# Shaping a minibinder for an ECF sigma factor

The target is an RNA polymerase sigma-24 subunit of the ECF subfamily, from Alphaproteobacteria.

Target sequence: MSLVEEQLGGLMRKSLAGDAGAYRVLLGELGVLLHRYFARRLGRDSADVEDLVQDTLMAVHAKRATYDVDQPFTVWIHAIARYKLIDHARYRRIRVTVPLEEDEAVFASDEVEAAMARRDLDAMLDTLPAQPRTLIREVKIEGRSIAETAEKTGLSEAAVKVGVHRGLKALAARFGGAKHP

Starting binder sequence: PIDEGLSFDENYAIFRRRFGSPQGQLLMMMVNFIALGLSDEVAEISDTASSLAEARARLRALYERYLARRR

Here is the predicted structure of the unmutated complex.
């Protein structure tokens, strides 16, 4: 279950129970996600993106009583968005060329997960002591050579290598997923 | 974590969604390979690769050898 599904599904259940504030928040969040969905498929600067977002939000509103709470909300909303996109493409005589396997999972918050991933990487690096953290940022993130990093930091090349290795091992100990048998 | 039922490129693609940049993806592949017990091999690649593309290719080759030893 994705964080997006937990948040949006929860807002939808509250709104169906009569919470108008939850519904307003839900529509705002959907507007952001729908904009990303249509912009990816039609082009970021397409004038049609805003129209599709509004049409889709109107369809969500009209169909909200048909949502089966036992079905993932993101699956339900994706079906509506896809339908509106296909109808729009037919009306405007344009071709939408998104592979089916990519389309099935796309609404599951790729953009939100990417933003969270950037925060997570910074937070992970911040768990390191200052020197290993700096060396990993210079060598692995900024792409500087060992020699350039040694010159910039005043360390020997050997010390840069040791610091990078120490940092990688520290990250593996805290955030590596696999366990040894 | 690494899914040993998936290819290198499939695992890399999963990390792309999670970590947002080629640099972050490759860093996390290295971190997870160390967790698999490949720390010496990762250190050698980390010390000697001159580009992201070279590091990625060498990690792919390392993964293929790792999987072959499991059989």
């Amino acid at each position: 279950m994705s964080l997006v599904e937990e948040q949006l599904g929860g807002l939808m259940r509250k709104s169906l129970a009569g919470d108008a504030g939850a519904y307003r928040v839900l529509l705002g969040e959907l507007g952001v996600l729908l904009h990303r969905y249509f912009a990816r498929r039609l082009g970021r600067d397409s004038a049609d993106v805003e129209d599709l977002v509004q049409d889709t939000l109107m369809a969500v509103h009209a169909k909200r009583a048909t949502y089966d709470v036992d079905q993932p909300f993101t699956v339900w909303i994706h079906a509506i968005a896809r339908y509106k996109l296909i109808d729009h493409a037919r009306y405007r005589r344009i071709r939408v060329t998104v592979p089916l396997e990519e389309d099935e999972a796309v609404f599951a918050s790729d953009e939100v997960e990417a933003a969270m991933a950037r925060r997570d990487l910074d937070a992970m690096l911040d768990t390191l002591p200052a020197q290993p953290r700096t060396l990993i940022r210079e060598v692995k993130i900024e792409g500087r050579s060992i020699a350039e990093t040694a010159e910039k930091t005043g360390l020997s090349e050997a010390a840069v290598k040791v610091g990078v290795h120490r940092g990688l091992k520290a990250l593996a100990a805290r955030f590596g997923g696999a366990k040894h048998p | 974590p690494i899914d040993e039922g998936l290819s290198f490129d499939e695992n890399y693609a999963i990390f792309r969604r999670r970590f947002g940049s080629p640099q972050g993806q490759l860093l996390m592949m290295m971190v997870n390979f160390i967790a698999l017990g490949l720390s010496d091999e990762v250190a050698e690649i980390s010390d000697t690769a001159s580009s992201l593309a070279e590091a990625r290719a060498r990690l792919r080759a390392l993964y293929e050898r790792y999987l072959a030893r499991r059989r």

The binder has 71 residues, so every residue numbered above 100 here is the target's. Binder helix 2 lies against a largely nonpolar surface that includes M124, I136, I141, L168, L171 and A172, reaching the loop at G176 and G177. Helix 3 meets the polar K140, K161 and H165, while helix 1 touches M124.

All structures and outcomes here are computed predictions, not laboratory measurements. Each design is made from, and compared with, the best so far, called the parent.

## Design 1: L27Y

Is predicted binding up, down or flat after L27Y?

Result: Far down. In helix 2, L27 rests against target I136 and K140. Tyrosine yields no reliable pose, suggesting that its larger, hydroxyl-bearing ring fits poorly there.

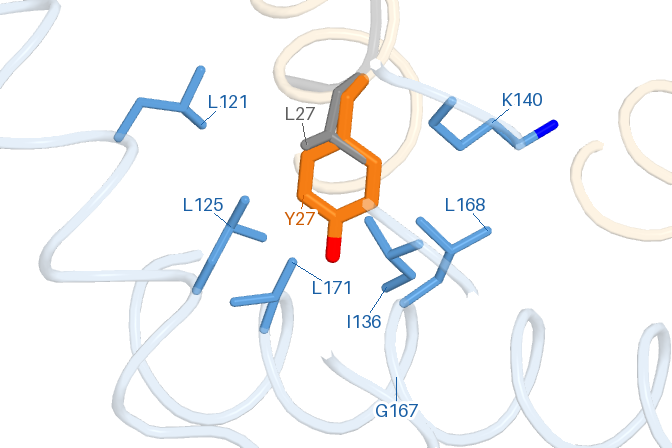
L27Y overlaid on the parent's pose, old side chain gray and new orange, with target residues including I136 and K140 blue. Throughout, dashed lines are the polar contacts of just the one model drawn; the text follows the consensus of the predictions, so the two can differ.

## Design 2: P1R+R18H+Q23V

What does P1R+R18H+Q23V do to predicted binding?

Result: It greatly reduces it. The parent's P1 touches target G177, R18 grazes A117, and Q23 meets I141. The variant cannot be placed confidently, and no single mutation can be blamed.

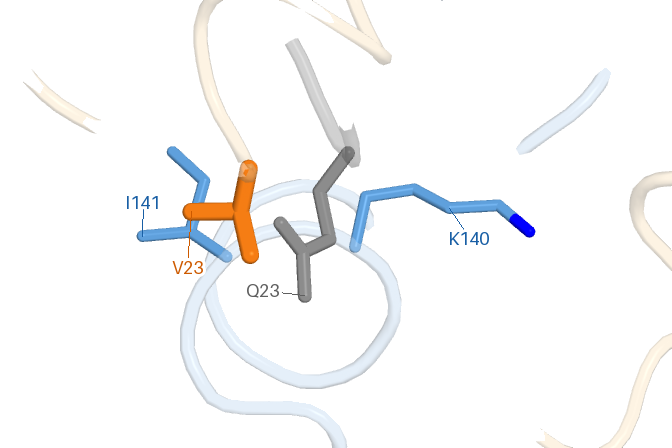
Q23V beside target K140 and I141.

## Design 3: A35S

Is A35S predicted to be affinity-enhancing, affinity-reducing or affinity-neutral?

Result: Affinity-neutral, so the parent stays. Both small side chains sit against target G176, and the added hydroxyl finds no new partner.

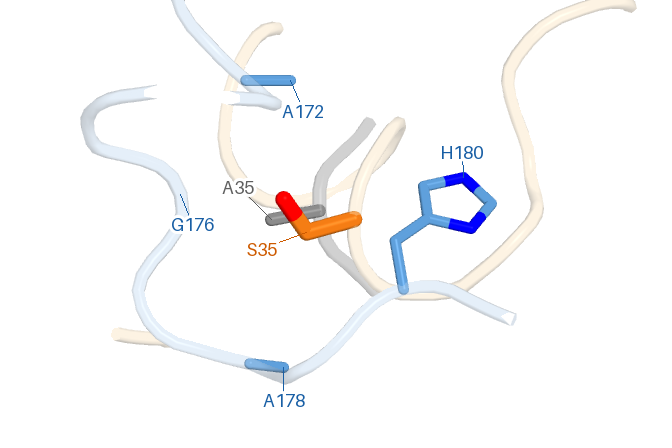
A35S near target A172 and G176.

## Design 4: A43R

Does A43R hurt predicted binding?

Result: No, it is essentially unchanged. Arginine in helix 3 meets target H165, as alanine does. The pose shifts, and H165 hydrogen-bonds to binder S39 instead of D47, perhaps an even trade.

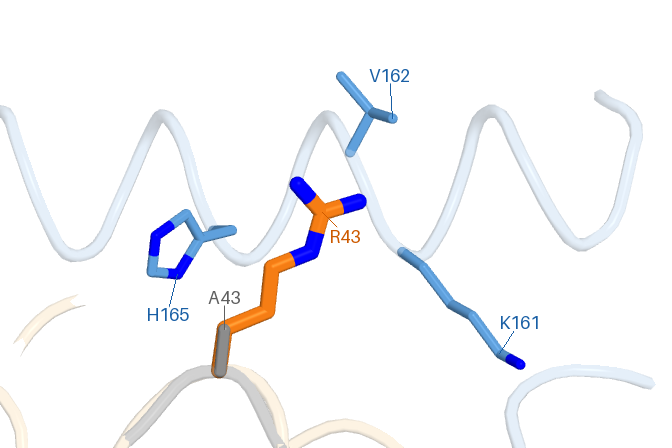
A43R near target H165, with the parent overlaid on the new pose.

## Design 5: G20L

Does G20L give the target a stronger predicted partner?

Result: No, an equivalent one. The loop glycine only brushes target A117. Leucine reaches E113 and A114 in a shifted pose, but this added contact brings no evident benefit.

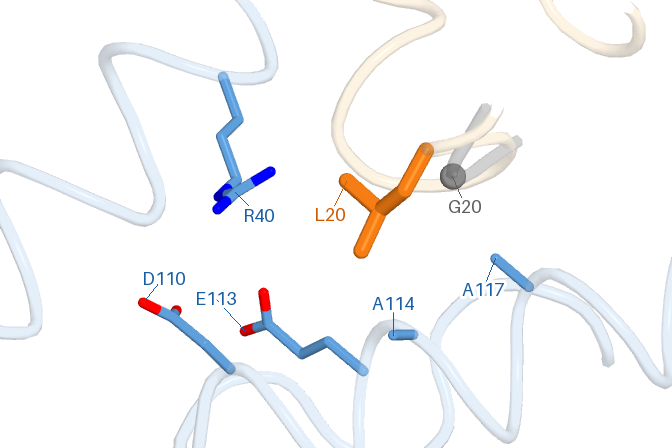
G20L near target E113 and A114, with the parent overlaid on the new pose.

## Design 6: R17P+L27Q+A43D

Which way does predicted binding move with R17P+L27Q+A43D?

Result: Far down, with no dependable pose. Proline may disrupt helix 1, glutamine makes the contact with target I136 polar, and aspartate brings charge beside H165. Any could contribute.

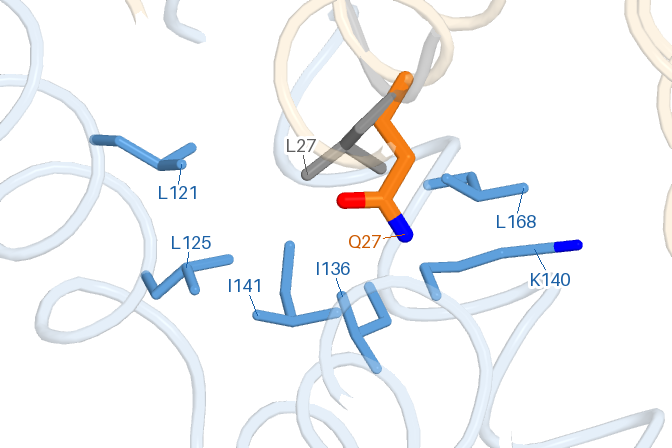
L27Q overlaid on the parent's pose, near target I136 and K140.

## Design 7: I34V+L36S+A43S

What is the consequence of I34V+L36S+A43S?

Result: Predicted binding is about unaltered. As the pose shifts, the shorter V34 keeps target A172 and exchanges L168 for K169. S43 still meets H165, and position 36 has no lasting contact before or after.

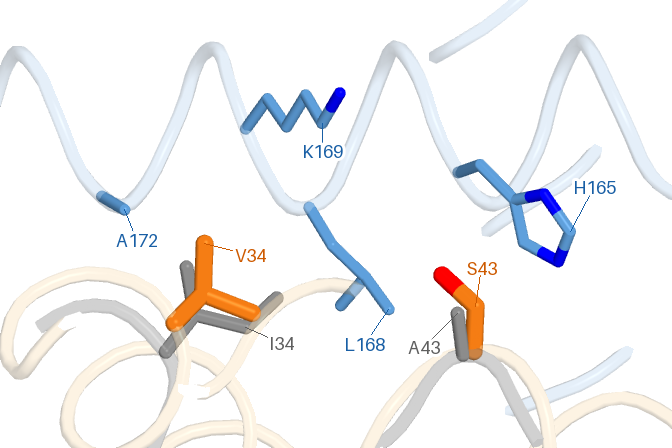
I34V and A43S near target H165, L168, K169 and A172.

## Design 8: A43L

How should we categorise A43L?

Result: Affinity-enhancing in the prediction, and it becomes the parent. In a shifted pose, leucine keeps alanine's contact with target H165 and also reaches L168, plausibly extending the nonpolar interface onto helix 3.

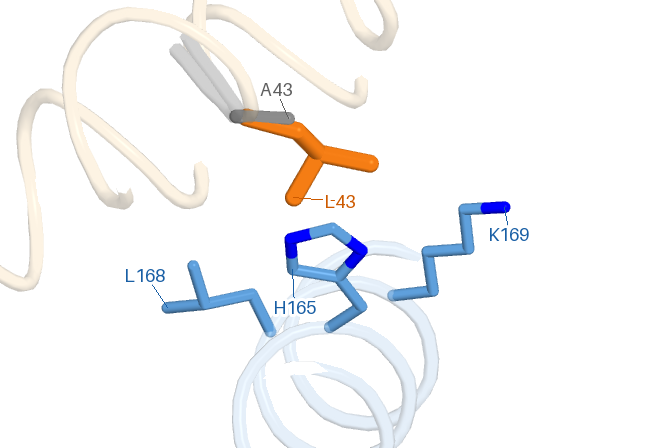
A43L beside target H165, L168 and K169.

## Design 9: R18H+I34M+S46Y

Does R18H+I34M+S46Y hurt predicted binding?

Result: Yes, severely, and no credible pose emerges. In the parent, R18 forms a salt bridge with target D120, I34 lies against L168 and A172, and S46 hydrogen-bonds to K140. Changing all three leaves the cause unresolved.

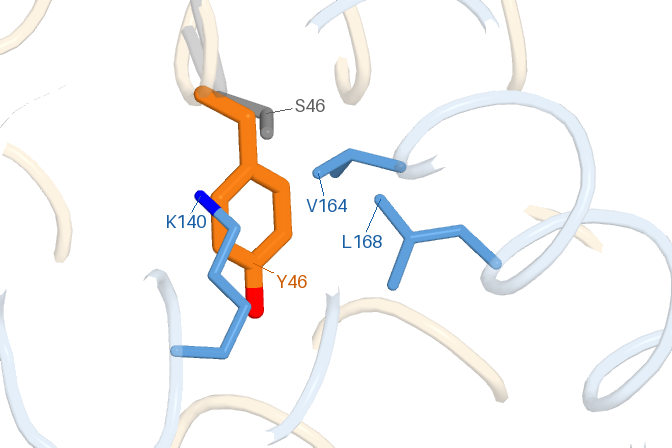
S46Y overlaid on the parent's pose, near target K140, V164 and L168.

## Design 10: F19Y+Q23N+G24I

Is F19Y+Q23N+G24I a stronger predicted partner than the parent?

Result: Yes, and all three mutations are carried forward. Where G24 scarcely reaches the target, isoleucine contacts R118, L121 and I141. N23 adds a hydrogen bond to the I141 backbone, and the ring at 19 moves from M124 to A117 as the pose shifts. Filling space beside helix 2 probably helps, though the mutations are not separated.

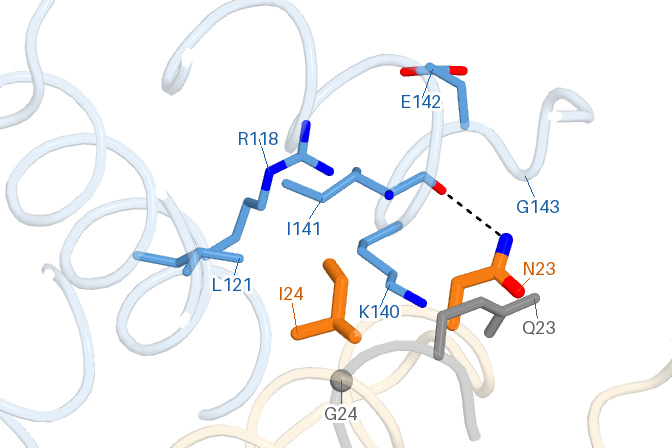
Q23N and G24I near target R118, L121 and I141.

## Design 11: R18L+V31K+S46M

Up, down or flat: where does R18L+V31K+S46M take predicted binding?

Result: Far down. The pose shifts, and position 31 leaves target L171 and A172 for F175, perhaps because charge suits that nonpolar patch poorly. Position 18 also moves from A117 to D110 and A114, while M46 hydrogen-bonds to K140 only through its backbone.

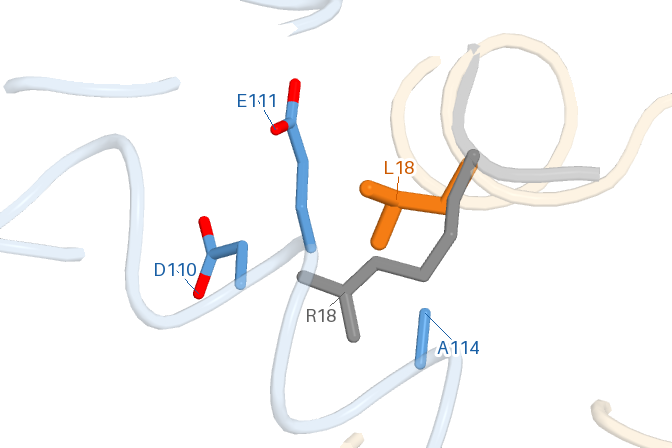
R18L near target D110 and A114, with the parent overlaid on the new pose.

## Design 12: V31A+I34A+S46T

How does V31A+I34A+S46T affect predicted binding?

Result: It is sharply reduced, with no reliable placement. The alanines probably remove packing against target L168, L171 and A172, although threonine might also disturb the hydrogen bond to K140.

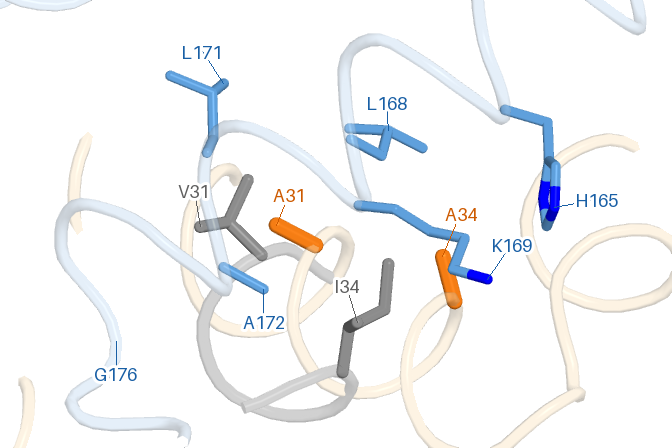
V31A and I34A facing target L168, L171 and A172.

## Design 13: N32Q

Is N32Q expected to enhance affinity, reduce it or neither?

Result: Neither, so N32 stays. The longer amide keeps the hydrogen bond to the target's G177 backbone and adds one to that of F175. A new bond may gain little when it replaces one to water.

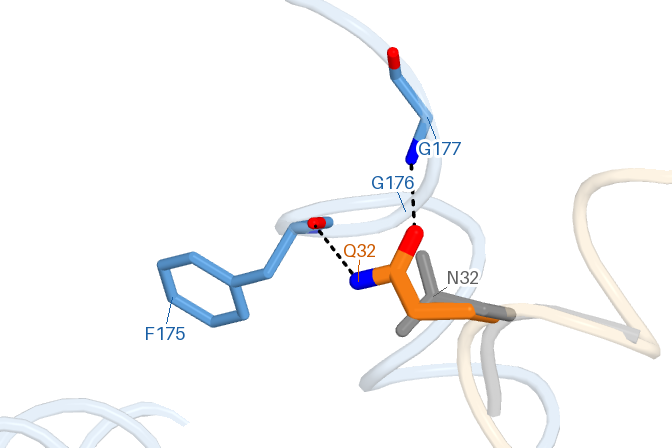
N32Q beside target F175, G176 and G177.

## Design 14: F15Y+Q25A+M30D

Does F15Y+Q25A+M30D hurt predicted binding?

Result: No, it helps, and this becomes the parent. M30 hardly touches target K140, whereas the negative D30 forms a salt bridge with it. Binder I2 also gains backbone hydrogen bonds with G177 and K179, and E4 meets A178. Charge pairing is a plausible cause, but positions 15 and 25, which lack stable target contacts, could act indirectly.

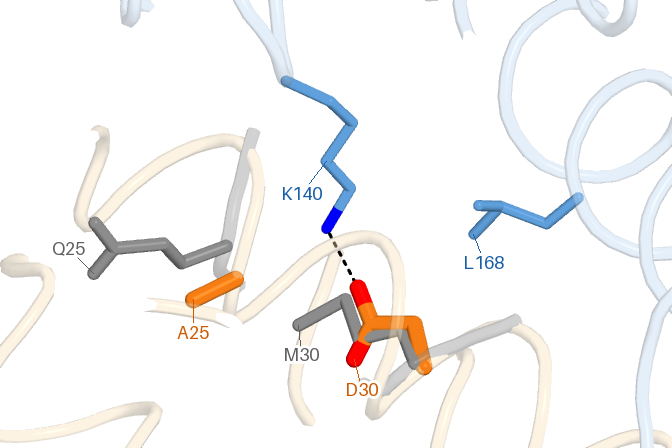
M30D and Q25A with target K140 and L168, the parent overlaid on the new pose.

## Design 15: P1L+R16H+S46F

Does P1L+R16H+S46F make a stronger predicted partner?

Result: No, an equivalent one, and the parent stays. L1 spreads along the target loop, while position 16 remains off the interface. F46 gives up serine's hydrogen bond to K140 for broad packing that includes V139, I146 and V164, and D47 loses its packing on H165. Gains and losses may cancel.

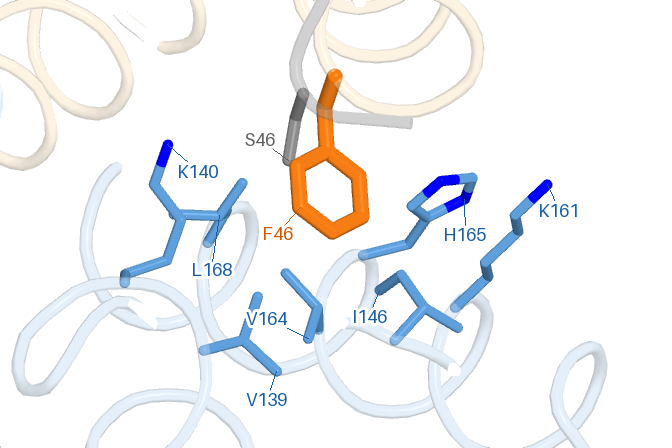
S46F among target V139, K140, I146 and V164.

## Design 16: I24T+L43F+D47G

Does predicted binding rise, fall or hold with I24T+L43F+D47G?

Result: It falls steeply. T24 loses target I141, G47 loses H165, and binder I2 and E4 release the target loop. F43 adds contacts with K161 and V162, apparently too little to compensate. Glycine may also loosen helix 3.

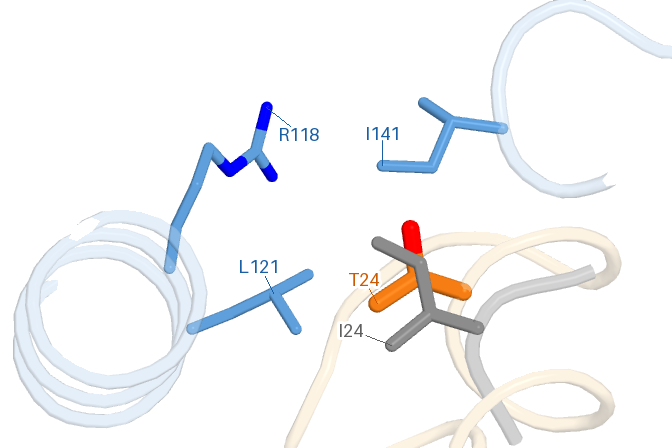
I24T near target R118, L121 and I141.

## Design 17: Y12I+A13L+D47A

What follows from Y12I+A13L+D47A?

Result: Reduced predicted binding. A47 still touches target K161 but loses aspartate's hydrogen bond to H165. The pose shifts, and I2 loses its bonds to the target loop. Positions 12 and 13 make no lasting target contact, pointing toward D47A, though they could alter the fold.

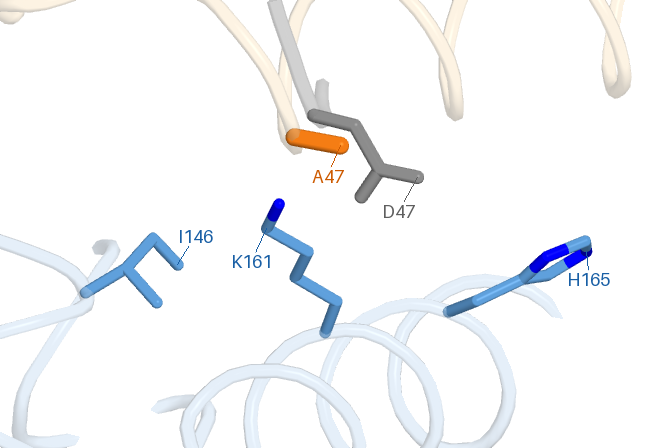
D47A near target I146, K161 and H165.

## What this target wants

The best overall is design 14, carrying F15Y+F19Y+Q23N+G24I+Q25A+M30D+A43L. It is predicted to bind far better than the start, with a confidently modelled interface.

Final sequence: PIDEGLSFDENYAIYRRRYGSPNIALLMMDVNFIALGLSDEVLEISDTASSLAEARARLRALYERYLARRR

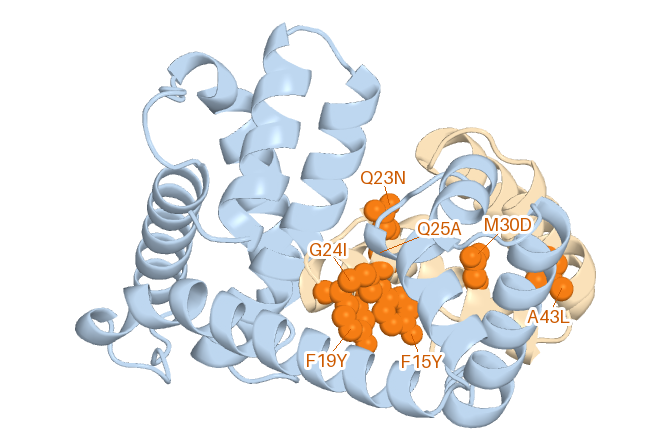
The final complex, target pale blue and binder pale orange, with side chains that differ from the start as orange spheres.

The predictions favor an aliphatic face on binder helix 2: I24 against target L121 and I141, L27 against I136, and V31 and I34 against the patch formed by L168, L171 and A172. On helix 3, leucine at 43 is the only gain traced to a single mutation.

Around that face they favor matched polar groups: D30 opposite target K140, the amides of N23 and N32 at the backbones of I141 and G177, and D47 at H165. Position 46 accepts serine and, in one combination, phenylalanine.

They disfavor tyrosine at 27. Less certainly, because these mutations come in groups, they also disfavor polar side chains at 24, 27 or 31, alanines at 31 and 34, and removing the carboxylate at 47. Extra contacts alone, as at 20 and 32, do not ensure better predicted binding.